Client: My target is phosphoribosyl-ATP pyrophosphatase from Candidatus Bathyarchaeota archaeon: MTLEYLNELFEVIKRRVREKPEGSYVASIVKEGVDRVLGKFGEEAFEFASAVCGSGNKVSEAADLLFHYLIVLAASGIELEDVVKELEGRRRH

The starting binder is a nanobody: QLQLVESGGGLVQAGGSMRLSCAASRNFFIESMGWHRQAPGKQRELVAKIRVDKIDYADSVKGRFTISRDNTKNTVYLQMNSLKVEDTAVYYCAATTAFSDSSYWGQGTQVTVSS

Co-folded model of the target and the binder:
């Protein structure tokens, strides 16, 4: 149920990357280029690490990081399912 | 979930003015906010919508209504001037976010314009 939403969110993000509708946050950072997309991802990674080491909102920062990770995947043409298949394949080896 | 709270409705004389407010409970990567209205026996219709780079108005309200946004408060305002009896409706705040294609809706506020 909640994990199924992750796939739905990824599909929304892919549409934003592809269609770049006006007013979209995802489209705006993708239009600025790969440096902007990766920069946002790095910022969220540091915010999450800071929350874990300190007293910040860990779940909120984790969600922000996951959201931006999915943006990186979509902007790079990587399917979320392929990432999961890679991990699943390691189980067998 | 994102919650939208409208305020500012009520009764006003034709030709008068009224300002509606809609506050979002959180900054959930809100991409657009706006107002729709539904008069008795009619379908809900767009009144005004504001995005980062664009504002849209229904033809029936252009020049009379102005939408604005205070991003520091996650709040949108609808200034309604030169009100007509035909503007009588329940006004609903709506918002979209980066997380879904679906809109979030407020509970609505009644605006009644008397002649």
């Amino acid at each position: 149920m909640t994990l199924e939403y992750l796939n739905e969110l990824f599909e929304v993000i892919k549409r934003r990357v592809r269609e770049k509708p006006e007013g979209s946050y995802v489209a705006s950072i993708v239009k600025e280029g790969v440096d902007r997309v990766l920069g946002k991802f790095g910022e969220e990674a540091f915010e999450f690490a800071s929350a874990v080491c300190g007293s910040g909102n860990k779940v909120s920062e984790a969600a922000d990081l996951l959201f931006h990770y999915l943006i990186v995947l979509a902007a790079s043409g990587i399917e979320l399912e392929d990432v999961v298949k890679e991990l699943e394949g390691r189980r067998r080896h | 979930q994102l919650q939208l709270v409208e305020s500012g409705g009520g009764l006003v004389q034709a030709g008068g003015s009224m300002r509606l407010s809609c506050a979002a409970s959180r900054n959930f990567f809100i991409e657009s906010m706006g107002w729709h209205r539904q008069a008795p026996g009619k379908q809900r219709e767009l009144v005004a919508k504001i995005r980062v780079d664009k504002i849209d108005y229904a033809d029936s309200v252009k020049g009379r209504f102005t939408i604005s946004r205070d991003n520091t408060k996650n709040t949108v305002y609808l200034q309604m001037n030169s009100l007509k009896v035909e503007d009588t409706a329940v006004y609903y705040c709506a918002a979209t976010t980066a997380f879904s294609d679906s809109s979030y809706w407020g509970q609505g506020t009644q605006v009644t314009v008397s002649s």

How does it sit?

Consultant: Every structure and outcome here is computed rather than measured. Numbering runs sequentially along each chain. In CDR1, Phe29 rests against target Tyr25, Phe67 and His68, while Glu31 forms a salt bridge with target Arg16. In CDR3, Phe99 meets target Tyr5 and Phe67, the Ser100 backbone hydrogen-bonds to target Arg16, and Asp101 pairs with target Arg15 and Arg16.

Client: In CDR2, Arg51 only grazes target Glu22. Should Arg51Ile be considered a downgrade?

Consultant: No, a predicted upgrade, and it becomes the working design. Ile51 just brushes target loop residues Glu22 and Gly23, so the contacts don't explain the gain.

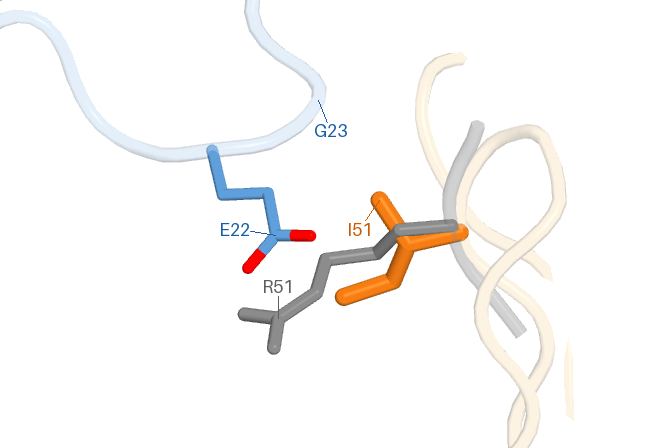
Arg51Ile, with the old side chain gray, the new one orange, and target Glu22 and Gly23 blue. Each close-up shows one of several predicted models, with close polar atoms joined by dashes; the text counts only contacts that most of the models share.

Client: Phe29Lys with Phe99Ile replaces both rings touching target Phe67. Is this mutant predicted to bind better?

Consultant: No, far worse, with no reliable placement. The target's aromatic patch probably suits rings better than a charged lysine, though either mutation could be responsible.

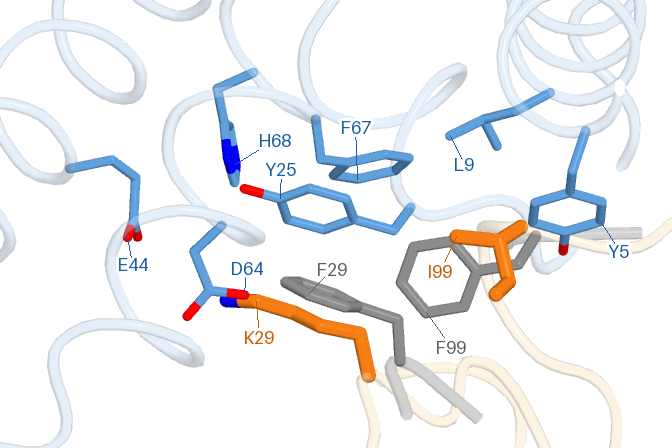
Phe29Lys and Phe99Ile, with target Leu9, Tyr25, Phe67 and His68.

Client: Phe29Pro replaces the ring against target Tyr25, and Ser100Gly alters a backbone partner of target Arg16. Does the binder become less sticky?

Consultant: Yes, far less sticky in the prediction. No convincing pose emerges, perhaps because proline removes the aromatic surface and constrains CDR1, though the glycine may contribute.

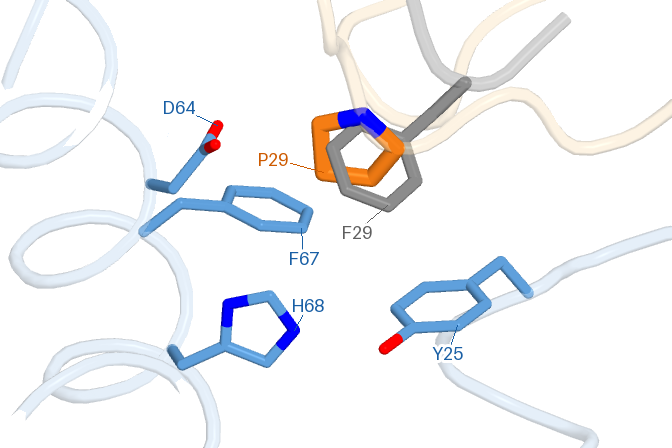
Phe29Pro, with target Tyr25, Phe67 and His68.

Client: Binder Glu31 lies against target Gly23 and Ser24 and bonds to the Tyr25 backbone. Is Glu31Asp a downgrade?

Consultant: Yes, a predicted downgrade. Asp31 keeps those contacts and makes a salt bridge with target Arg16, which leaves the decline unexplained.

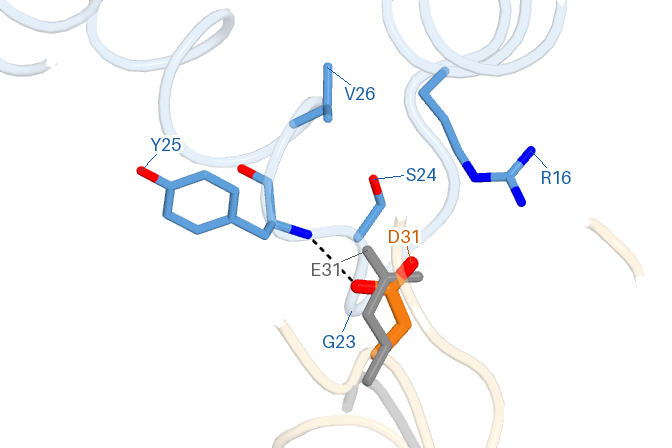
Glu31Asp, with target Arg16, Gly23, Ser24 and Tyr25.

Client: Binder Lys54 pairs with target Glu22. Is Glu31Asp with Lys54Gly predicted to be the better binder?

Consultant: No, predicted worse. Asp31 stays against the target loop, while Gly54 has no lasting contact. Losing the charge pair may hurt, but Glu31Asp is unfavorable alone too.

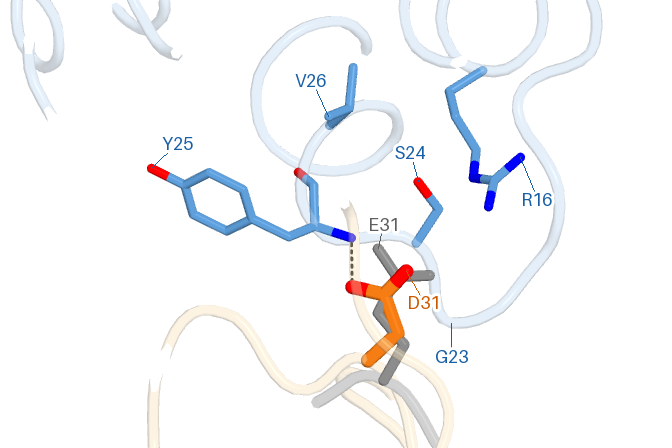
Glu31Asp, with target Gly23, Ser24 and Tyr25.

Client: Phe29Tyr and Phe99Tyr add hydroxyls to the rings on target Phe67. Is the binder less sticky?

Consultant: No, it is predicted to be stickier, and both mutations join the working design. Tyr29 retains target Tyr25, Phe67 and His68, and Tyr99 retains target Tyr5 and Phe67. The binder's Thr97 backbone gains a bond to target Arg16. Tyrosine plausibly preserves aromatic packing while offering a polar edge, but neither mutation can be credited separately.

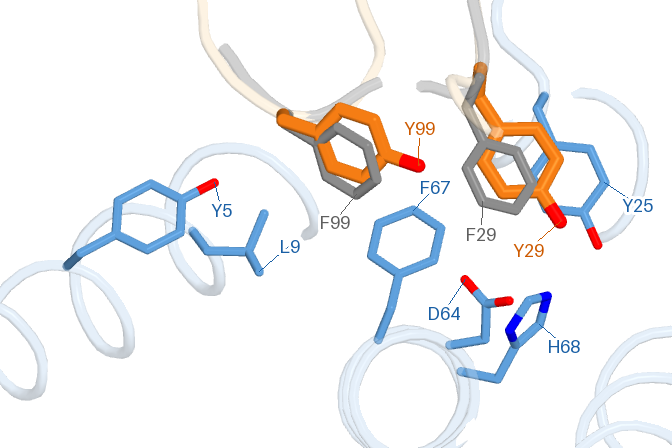
Phe29Tyr and Phe99Tyr, with target Tyr5, Tyr25, Phe67 and His68.

Client: Binder Glu31 and Ser100 both engage target Arg16, while Asp53 has no steady partner. Is combining Glu31Asp, Asp53Asn and Ser100Gly a downgrade?

Consultant: Yes, as modelled. Asp31 and Gly100 still hold that arginine, and Asn53 stays free. Binder Thr97 loses its bond, and Ile51 leaves target Glu22, possibly outweighing gains elsewhere.

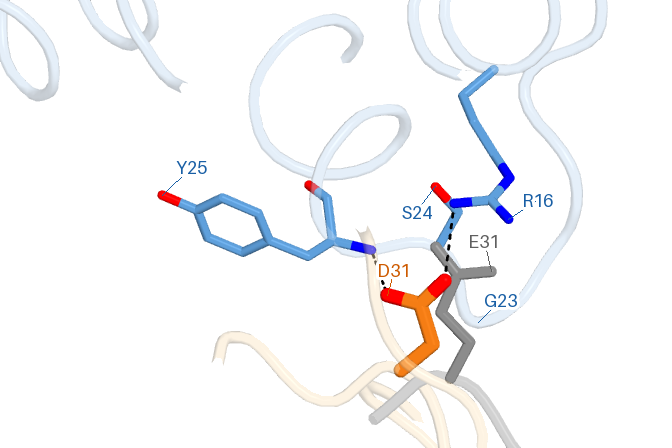
Glu31Asp, with target Arg16, Ser24 and Tyr25.

Client: Binder Ile51 leans on target Glu22. Is Ile51Thr with Asp53Asn and Ser100Gly predicted to bind better?

Consultant: No, predicted worse. Thr51 skims target Gly23, and Asn53 hydrogen-bonds to target Glu22. Target Arg16 loses packing from binder Glu31 and its bond to binder Thr97, a possible cause.

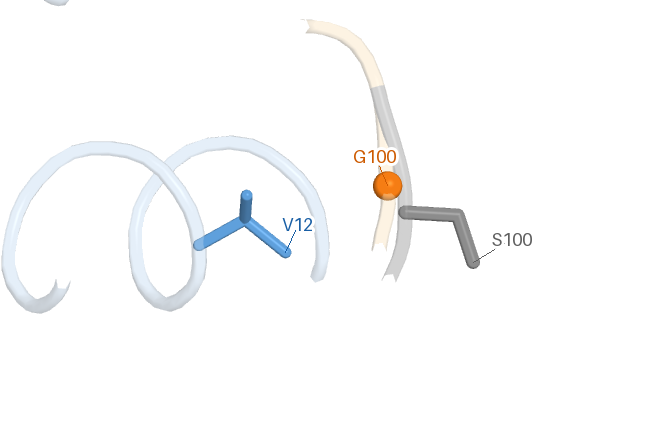
Ser100Gly, with target Val12.

Client: In CDR1, Ile30 has no regular target contact. Does Ile30Phe make the binder less sticky?

Consultant: Yes, it is predicted far less sticky, with no dependable pose. Isoleucine may support the loop's shape in a way a bulky ring cannot.

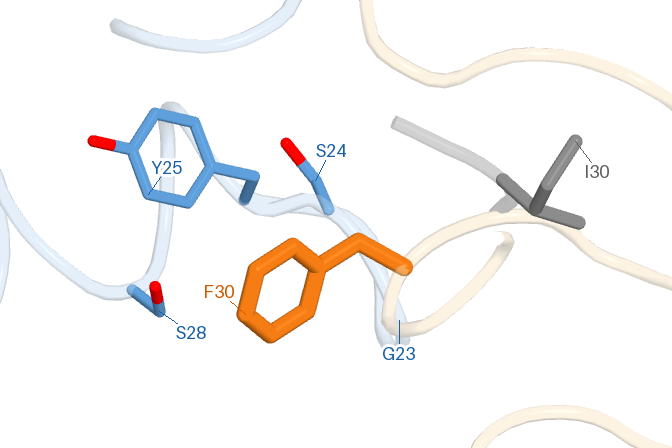
Ile30Phe laid onto the earlier pose, with target Ser24, Tyr25 and Ser28.

Client: Suppose Ile30Phe comes with Glu31Asp, shortening the acid that meets target Arg16. Is that a downgrade?

Consultant: Yes, a large predicted downgrade. The binder shifts, Phe30 takes target Tyr25, Phe67 and His68 from binder Tyr29, and Asp31 disengages. The new ring seems to compete for an occupied patch.

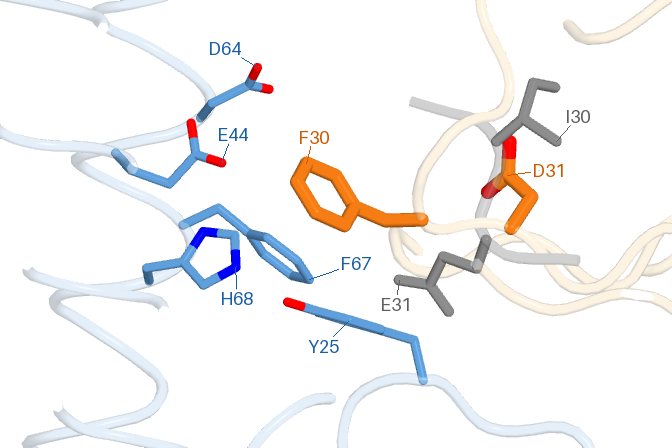
Ile30Phe and Glu31Asp, with the old binder laid onto the new pose beside target Tyr25, Phe67 and His68.

Client: Binder Ser100 reaches target Arg16 through its backbone. Is Ser100Gly alone predicted to be better?

Consultant: No, predicted worse. That bond survives, but binder Glu31 and Thr97 both let go of the arginine. Glycine's flexibility may unsettle this arrangement.

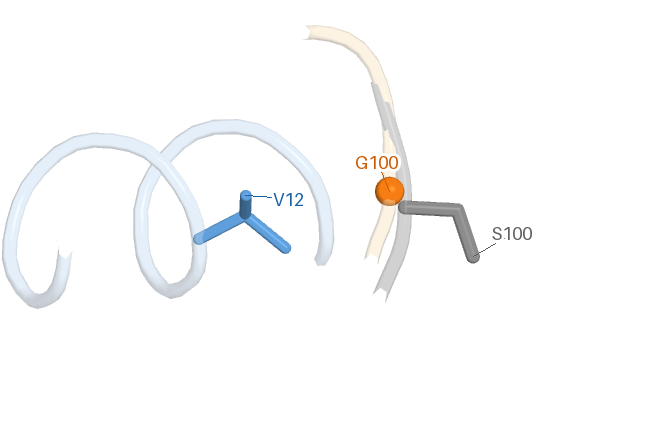
Ser100Gly, with target Val12.

Client: Does pairing Ser100Gly with Ile30Phe, at the noncontacting CDR1 position, reduce stickiness?

Consultant: Yes, predicted stickiness falls sharply. Gly100 keeps its bond, Phe30 finds no stable partner, and binder Glu31 loses packing against target Arg16 and Gly23. The ring may again distort CDR1.

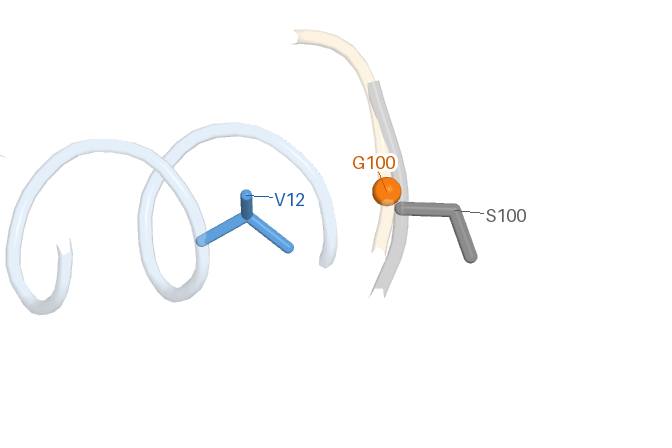
Ser100Gly, shown with target Val12.

Client: Glu31Asp with Asp53Asn changes one acid on target Arg16 and one without a partner. Should we consider it a downgrade?

Consultant: Yes, a computed downgrade. Asp31 keeps the salt bridge, Asn53 remains unengaged, and polar contacts appear elsewhere, so the contacts offer no clear reason.

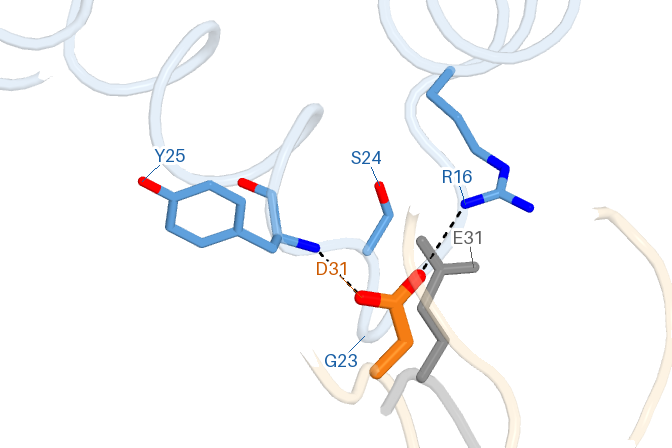
Glu31Asp, with target Arg16, Gly23, Ser24 and Tyr25.

Client: Glu31Asp, Ile51Thr and Ser100Gly alter residues touching target Arg16 and the loop around target Glu22. Is this mutant predicted to bind better?

Consultant: Yes, predicted better, and it becomes the working design. Asp31 and Gly100 hold target Arg16, and Asp31 bonds to the target's Tyr25 backbone. Binder Thr51, Val52 and Asp53 gather at target Gly23, and Tyr29 bonds to target Glu44, although Tyr99 loses its bond to target Tyr5. The smaller residues may settle closer together, since each also appears in mutants that fare worse.

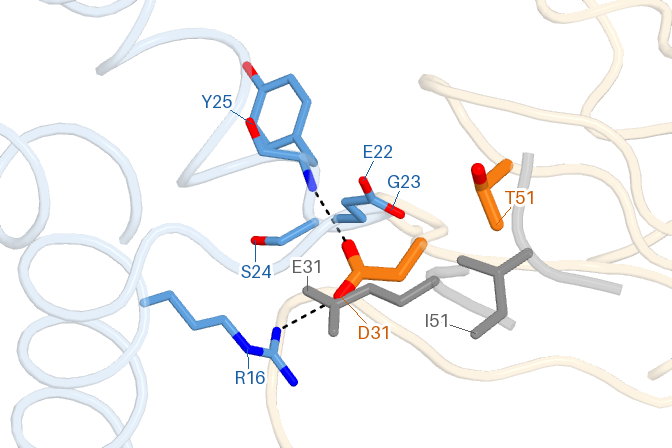
Glu31Asp and Ile51Thr, with target Arg16, Glu22, Gly23 and Tyr25.

Client: Binder Ile30 still lacks a steady contact. Is Ile30Trp less sticky?

Consultant: Yes, far less by prediction. The pose moves as Trp30 occupies the aromatic patch and bonds to target Asp64. Displacing binder Tyr29 and bringing binder Asp53 near the like-charged target Glu32 probably cost more than that gains.

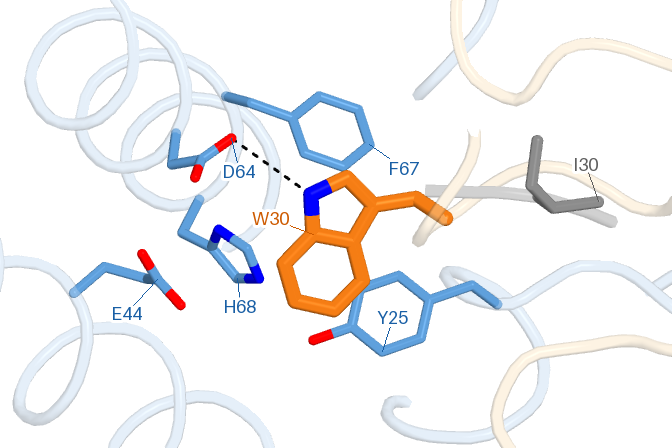
Ile30Trp, with target Tyr25, Asp64, Phe67 and His68.

Client: Binder Gly100 bonds to target Arg16, and Asp101 pairs with target Arg15 and Arg16. Is Ile30Trp with Gly100Thr and Asp101Glu a downgrade?

Consultant: Yes, a large one is predicted, without a trustworthy pose. Tryptophan alone could account for it, so the CDR3 mutations cannot be judged.

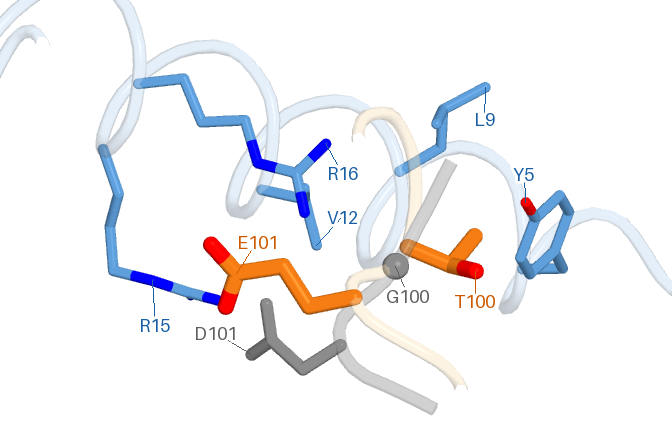
Asp101Glu and Gly100Thr laid onto the earlier pose, with target Val12, Arg15 and Arg16.

Client: Which design is best overall?

Consultant: The one carrying Phe29Tyr, Glu31Asp, Arg51Thr, Phe99Tyr and Ser100Gly. It is predicted to bind far better than the start, with moderate confidence in its interface: QLQLVESGGGLVQAGGSMRLSCAASRNFYIDSMGWHRQAPGKQRELVAKITVDKIDYADSVKGRFTISRDNTKNTVYLQMNSLKVEDTAVYYCAATTAYGDSSYWGQGTQVTVSS

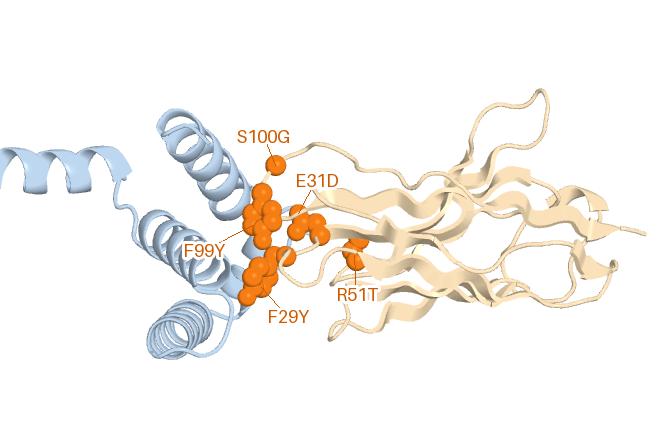
The final complex, with the target pale blue, the binder pale orange and side chains changed from the start as orange spheres.

Client: What does this target want from a binder?

Consultant: The predictions favor aromatic rings at binder positions 29 and 99, best as a tyrosine pair, covering target Leu9, Tyr25, Phe67 and His68. They favor acids at 31 and 101 facing the target's Arg15 and Arg16 patch, supported by backbone bonds from binder Ala98 and Gly100. In CDR2, the best design sets a compact Thr51, along with Val52, Asp53 and Lys54, against target Glu22 and Gly23.

Binder Asp31, Thr51 and Gly100 are favored as a set, while Asp31 or Gly100 alone is a setback. The predictions argue against mutants that give up the aromatic ring at 29, and against bulky aromatics at 30, where isoleucine is preferred despite having no steady contact with the target.